Editing a minibinder against a phage ABA sandwich domain-containing protein

The target is a phage ABA sandwich domain-containing protein from Paenibacillaceae.

Target sequence: MSFEKKFTLNVDSAKKVVSWRVSDDLSVEDSKKAKDMILNAVSKFNNGEVNLLIDNRGMMVNGKPIVFKPEVNEIWEQTQKEIFPKLAKCAVLCCSVIMKMQMDRIARSSGISEVQKSFWNDDPQVMKKEAYDFLGITSNALVDSVTV

Starting binder sequence: HFLPGMSLSDFIRAIRRELRDDRRRVLSNSNASPRERAQLTQVFEEFEAIIEEYERSGSSDPRRVKRELADDYKDFLAYRAQFD

All structures and changes in binding described here are computed predictions, not laboratory measurements.

Trial 1. In binder helix 3, E68, D71 and D72 lie against target R105, and D72 also forms a salt bridge with it and a hydrogen bond to target Q102. What do E68W, D71Y and D72Q do? Result: The design ranks worse, so the start remains the parent sequence, the best design so far. W68 reaches target P70, N73, E74 and E77, but neutral Q72 loses both polar bonds. Removing acids around an arginine probably costs more than the new packing returns.

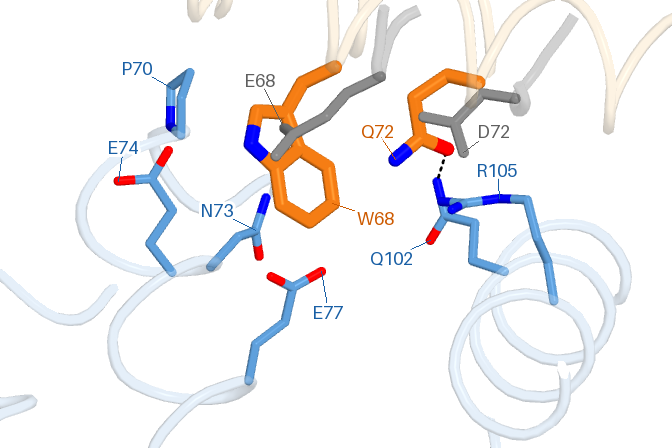
E68W and D72Q near target P70, E74, Q102 and R105, with old side chains gray, new ones orange and target residues blue. Each close-up shows one of several predicted models, with close polar atoms joined by dashes; only those that persist from model to model count as bonds in the text.

Trial 2. In binder helix 2, E46 rests on target P65 and I98 and hydrogen bonds to S96, while binder S60 hydrogen bonds to target E71. How do E46K and S60A fare? Result: They rank far worse, and the binder cannot be placed reliably. Either the charge reversal or the missing hydroxyl could be responsible.

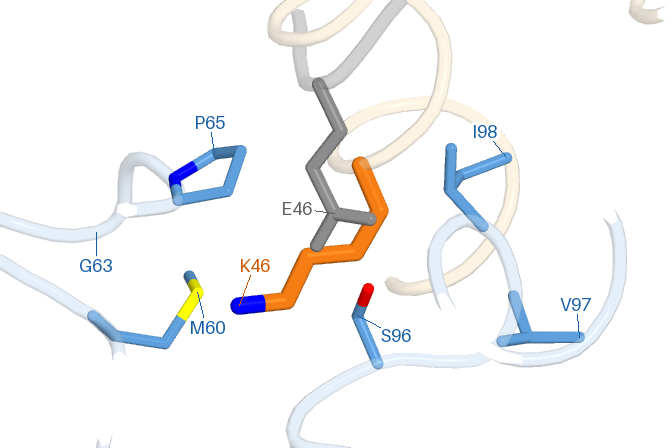
E46K beside target P65, S96 and I98.

Trial 3. Binder Y54 touches target P70 and hydrogen bonds to R105, and binder R64 forms salt bridges with target E74 and E77. What follows from Y54Q and R64H? Result: The pair ranks worse. Neither new residue keeps a steady hold on the target, perhaps because glutamine lacks the broad ring and histidine is shorter than arginine and mostly uncharged.

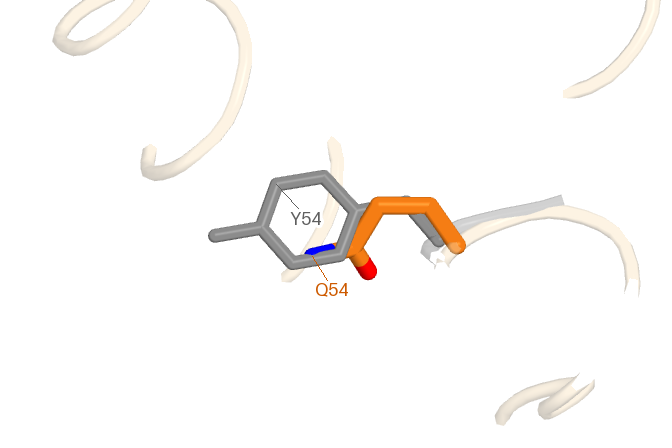
Y54Q, with the old binder laid onto the new pose.

Trial 4. Y79, in binder helix 3, sits against target V97 and M101. What does Y79S do alone? Result: It ranks far worse, leaving the binder's position uncertain. The aromatic ring likely covers this hydrophobic patch in a way that a small, polar serine cannot.

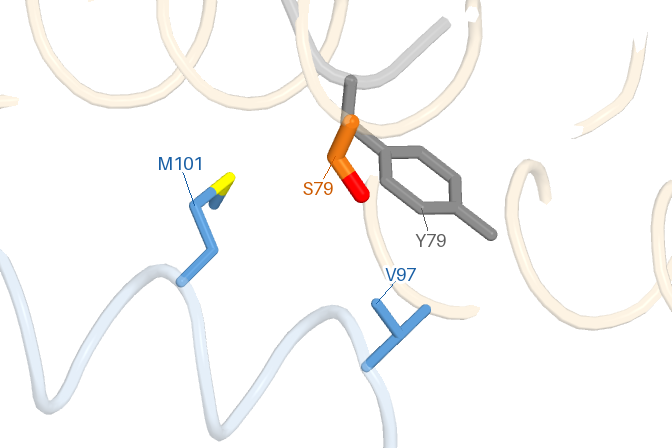
Y79S beside target V97 and M101.

Trial 5. Nearby, binder F76 only grazes target I98 and M101. How does F76K compare with the parent sequence? Result: The design ranks far worse, with no dependable bound arrangement. So light a contact hardly explains this. Lysine may bring charge too near the hydrophobic patch, or phenylalanine may support the binder's own fold.

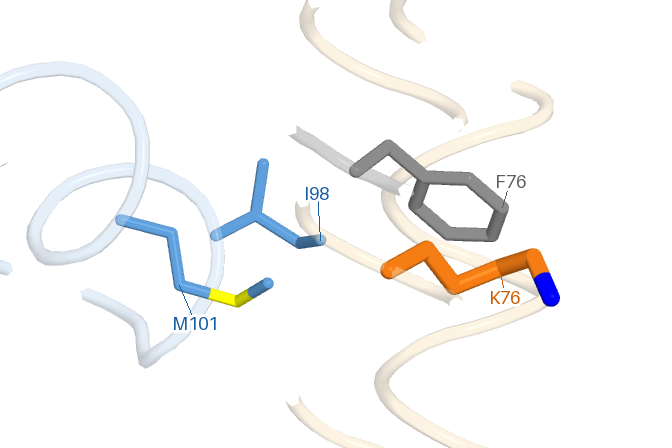
F76K near target I98 and M101.

Trial 6. Along binder helix 2, R35 brushes target D122, Q39 has no steady partner, and A49 brushes target V67. What happens with R35E, Q39L and A49T? Result: Together they rank far worse. E35 loses touch with the target, L39 skims target W120, T49 skims target K64 and V67, and binder S60 loses its hydrogen bond. These modest changes leave the drop largely unexplained, though an acid near target D122 may be unfavorable.

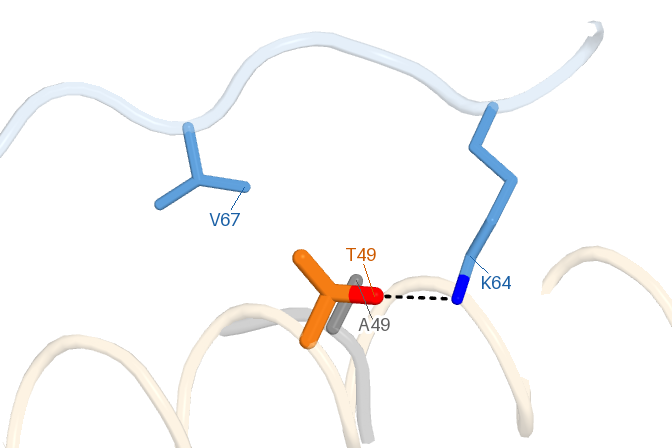
A49T beside target K64 and V67.

Trial 7. Binder E46 meets target P65, S96 and I98, binder E53 lies along target V67 and K69, and binder F76 grazes target I98 and M101. Where do E46W, E53L and F76W leave the design? Result: It ranks far worse and has no reliable placement. The tryptophans may be too bulky, and leucine removes an acid beside target K69, but these effects cannot be separated.

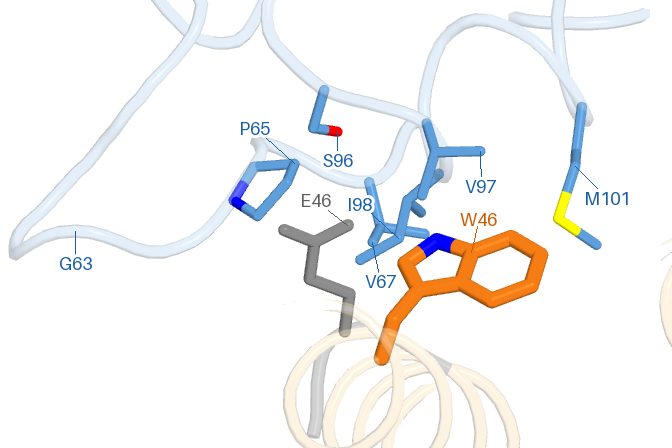
E46W among target P65, V67, S96 and I98.

Trial 8. Binder Q42 hydrogen bonds to the backbone of target G63, a helical turn from where binder E46 meets target P65, S96 and I98. What comes of Q42S and E46Y? Result: The design ranks worse, and the binder shifts. S42 now touches target I98 and Y46 touches target V67, I98, M101 and Q102, while binder I50 leaves V67, I98 and Q102 for R105. The tyrosine appears to take over the isoleucine's seat.

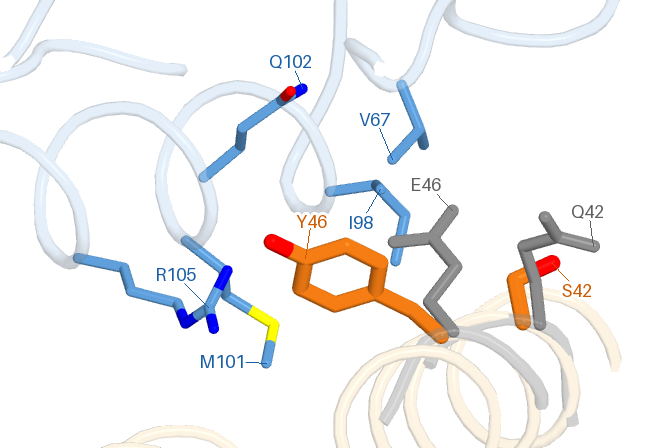
E46Y and Q42S near target V67, I98, M101 and Q102, with the old binder laid onto the new pose.

Trial 9. Binder F47 lightly touches target I98, binder Y54 engages target P70 and R105, and binder E68 also leans on R105. How do F47H, Y54N and E68M rank? Result: Worse than the parent sequence. H47 settles against I98, but N54 has no steady contact, M68 only skims R105, and binder I50 loses target I98 and Q102. As in trial 3, the missing tyrosine is a plausible contributor.

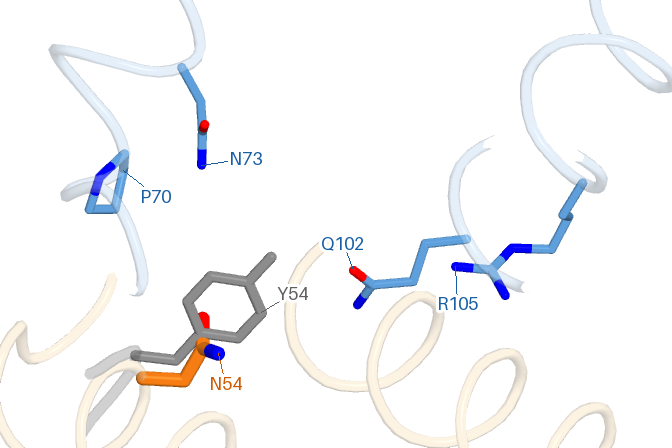
Y54N with target P70, Q102 and R105.

Trial 10. Binder Q42 bonds to target G63, Y54 meets target P70 and R105, and R64 pairs with target E74 and E77. What is the effect of Q42K, Y54R and R64S? Result: This set ranks worse. K42 finds no steady partner, R54 lies on target V67, and S64 just reaches P70. A new salt bridge from binder E52 to target K64 apparently cannot replace the lost polar bonds.

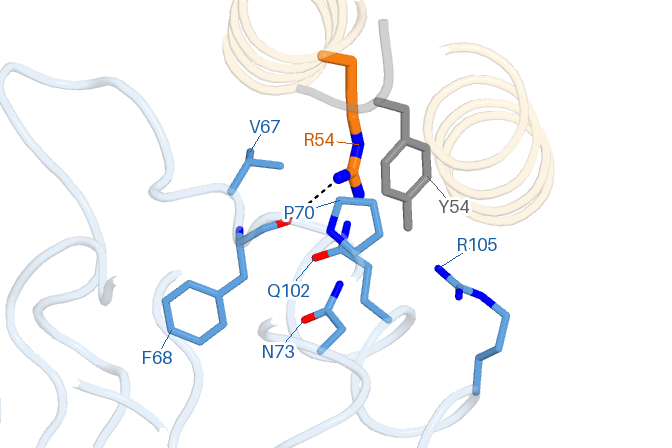
Y54R near target V67, P70 and R105.

Trial 11. Binder D72 hydrogen bonds to target Q102 and forms a salt bridge with R105. What does D72S do by itself? Result: It ranks worse. Serine hydrogen bonds to R105 and binder D75 takes up a salt bridge there, but the bond to Q102 disappears, as does that from binder Y54 to R105. A carboxylate at 72 seems better able to hold both target residues.

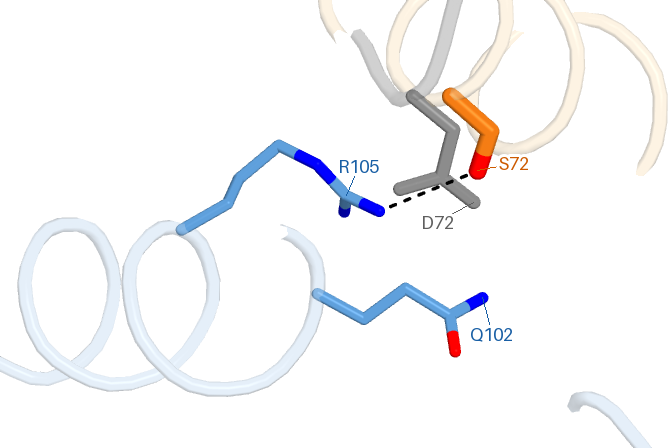
D72S beside target Q102 and R105.

Trial 12. Binder E46 contacts target P65, S96 and I98, while binder E68 and D71 rest on target R105. How does the design respond to E46D, E68N and D71E? Result: It ranks better and becomes the parent sequence. D46 keeps P65 and I98 without the bond to S96, N68 and E71 stay on R105, and binder V43 gains target V97. The shorter acid may let helix 2 sit more snugly, though no single edit can be credited.

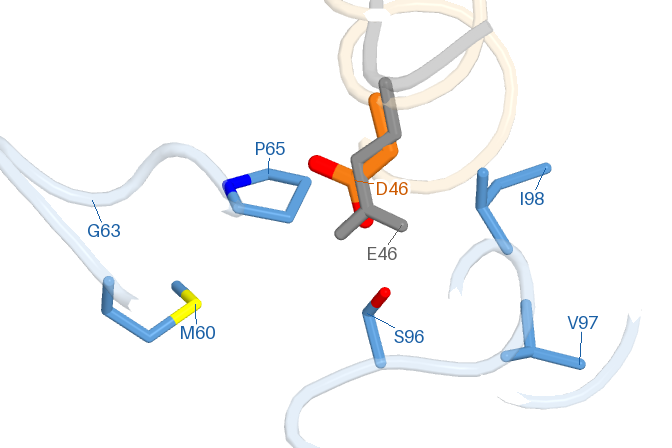
E46D beside target P65, S96, V97 and I98.

Trial 13. Binder V43 now nestles against target V97 and I98. What does V43A bring? Result: A design that ranks worse. Alanine scarcely reaches either residue, and binder Y54 loses target P70. Despite contacts gained elsewhere, valine's branched side chain probably fills this hydrophobic spot better.

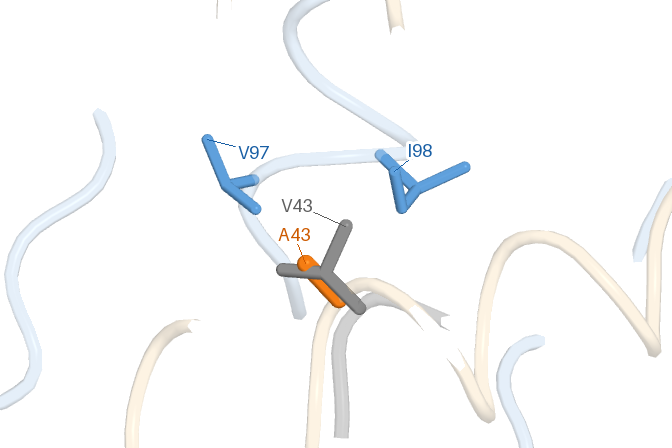
V43A beside target V97 and I98.

Trial 14. In binder helix 2, Q42 now only brushes target G63, E45 brushes target K64, and F47 rests on target I98. What happens with Q42L, E45N and F47L? Result: The combination ranks far worse. L42 and N45 have no steady contacts, and L47 only grazes I98. Farther away, binder Y54, S60 and R64 lose contacts with target P70, E71 and E74, respectively, suggesting a change in how the helices sit.

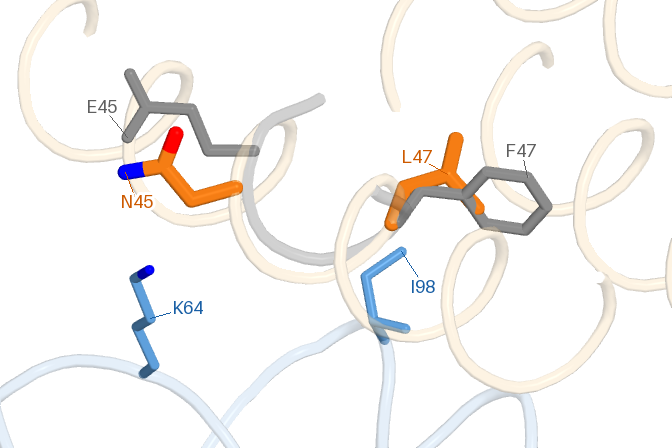
F47L and E45N with target I98 and K64.

Trial 15. A49, in binder helix 2, lies just within reach of target P65 and V67. How does A49S fare? Result: It ranks better and joins the parent sequence. Serine keeps those light contacts and also brushes target K64, while some contacts elsewhere with target I98 and R105 lapse. A small hydroxyl may suit this loop edge, but the contacts do not clearly explain the gain.

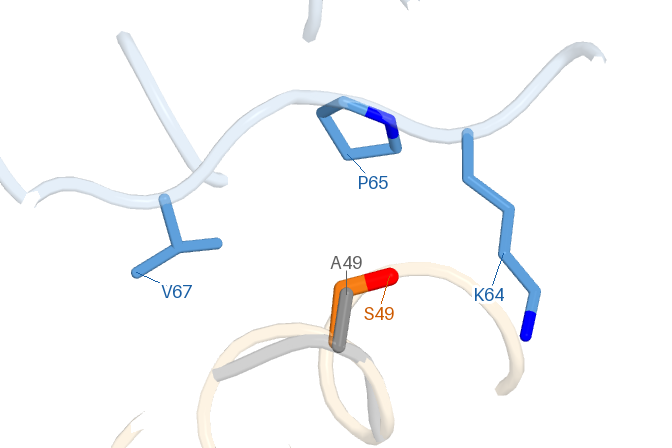
A49S beside target K64, P65 and V67.

Trial 16. Binder T41, in helix 2, has no steady target contact, while binder E71 lies against target R105 and forms a salt bridge with it. What do T41A and E71L do? Result: The design ranks better, and both edits carry forward. A41 still has no partner, L71 stays on R105, and binder S49 settles onto target P65. Leucine may suit the arginine's hydrocarbon stem, and alanine may steady the helix, but neither is tested alone.

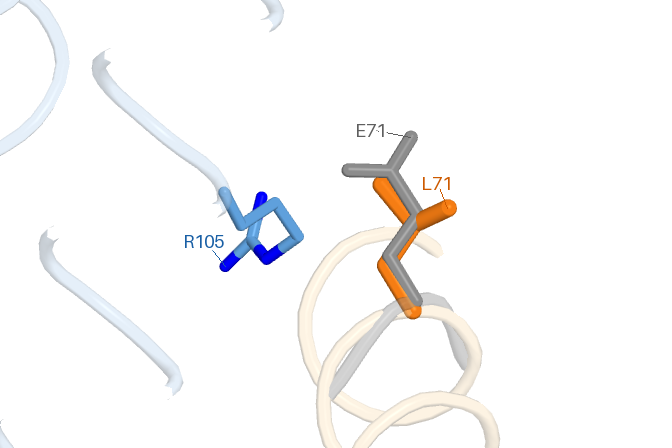
E71L beside target R105.

Trial 17. Binder L71 rests on target R105, and binder D75 forms a salt bridge with target R108. Where do L71E and D75S lead? Result: The design ranks worse, so the parent sequence stands. Binder E71 takes over the bridge to R108 and S75 touches target M101, but binder D61 comes close to target E74, another acid. That repulsion, or the loss of either original side chain, could account for the decline.

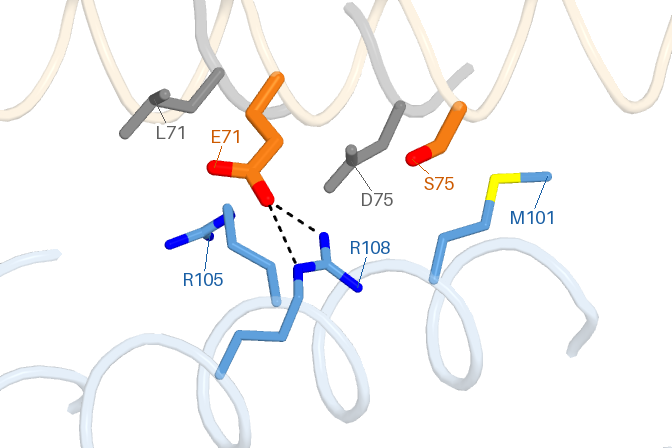
D75S and L71E near target M101, R105 and R108.

The best design overall comes from trial 16 and carries T41A, E46D, A49S, E68N and D71L relative to the start. It ranks far better than the starting binder, and its interface is predicted with confidence.

Final sequence: HFLPGMSLSDFIRAIRRELRDDRRRVLSNSNASPRERAQLAQVFEDFESIIEEYERSGSSDPRRVKRNLALDYKDFLAYRAQFD

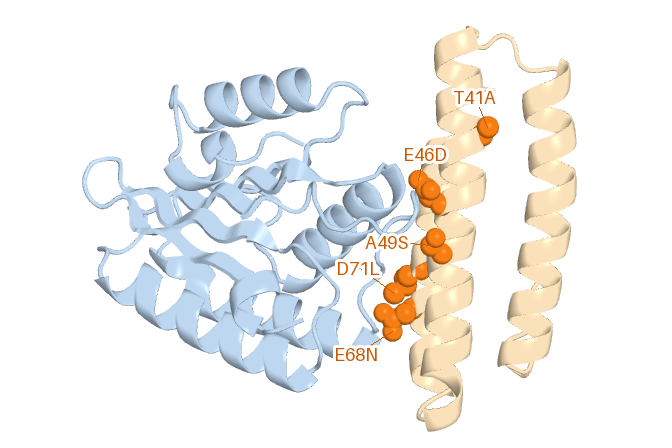
The whole final complex, with the target pale blue, the binder pale orange and side chains that differ from the start as orange spheres.

The predictions favor a binder that covers target V97, I98 and M101 with hydrophobic side chains. Single edits support valine over alanine at binder position 43, tyrosine over serine at 79, and phenylalanine over lysine at 76, although F76 may act indirectly. Binder F47 and I50 add to the cover on target I98, and binder Y54 lays its ring on target P70. Every replacement of Y54 ranks worse, though always alongside other edits.

Around that patch, the favored design matches charges: binder D72 with target R105, D75 with target R108, R64 with target E74, and R35 with target D122. Of these, only D72, which also bonds to target Q102, is tested alone. Binder position 71 need not be acidic, since leucine serves there in the best design. Beside target P65, the predictions favor short polar side chains, aspartate at binder position 46 and serine at 49.

The predictions argue against shrinking the hydrophobic anchors, putting lysine at 76 or removing the acid at 72. With less certainty, because those edits come in combinations, they also disfavor lysine or a large aromatic at 46 and the loss of arginine at 64.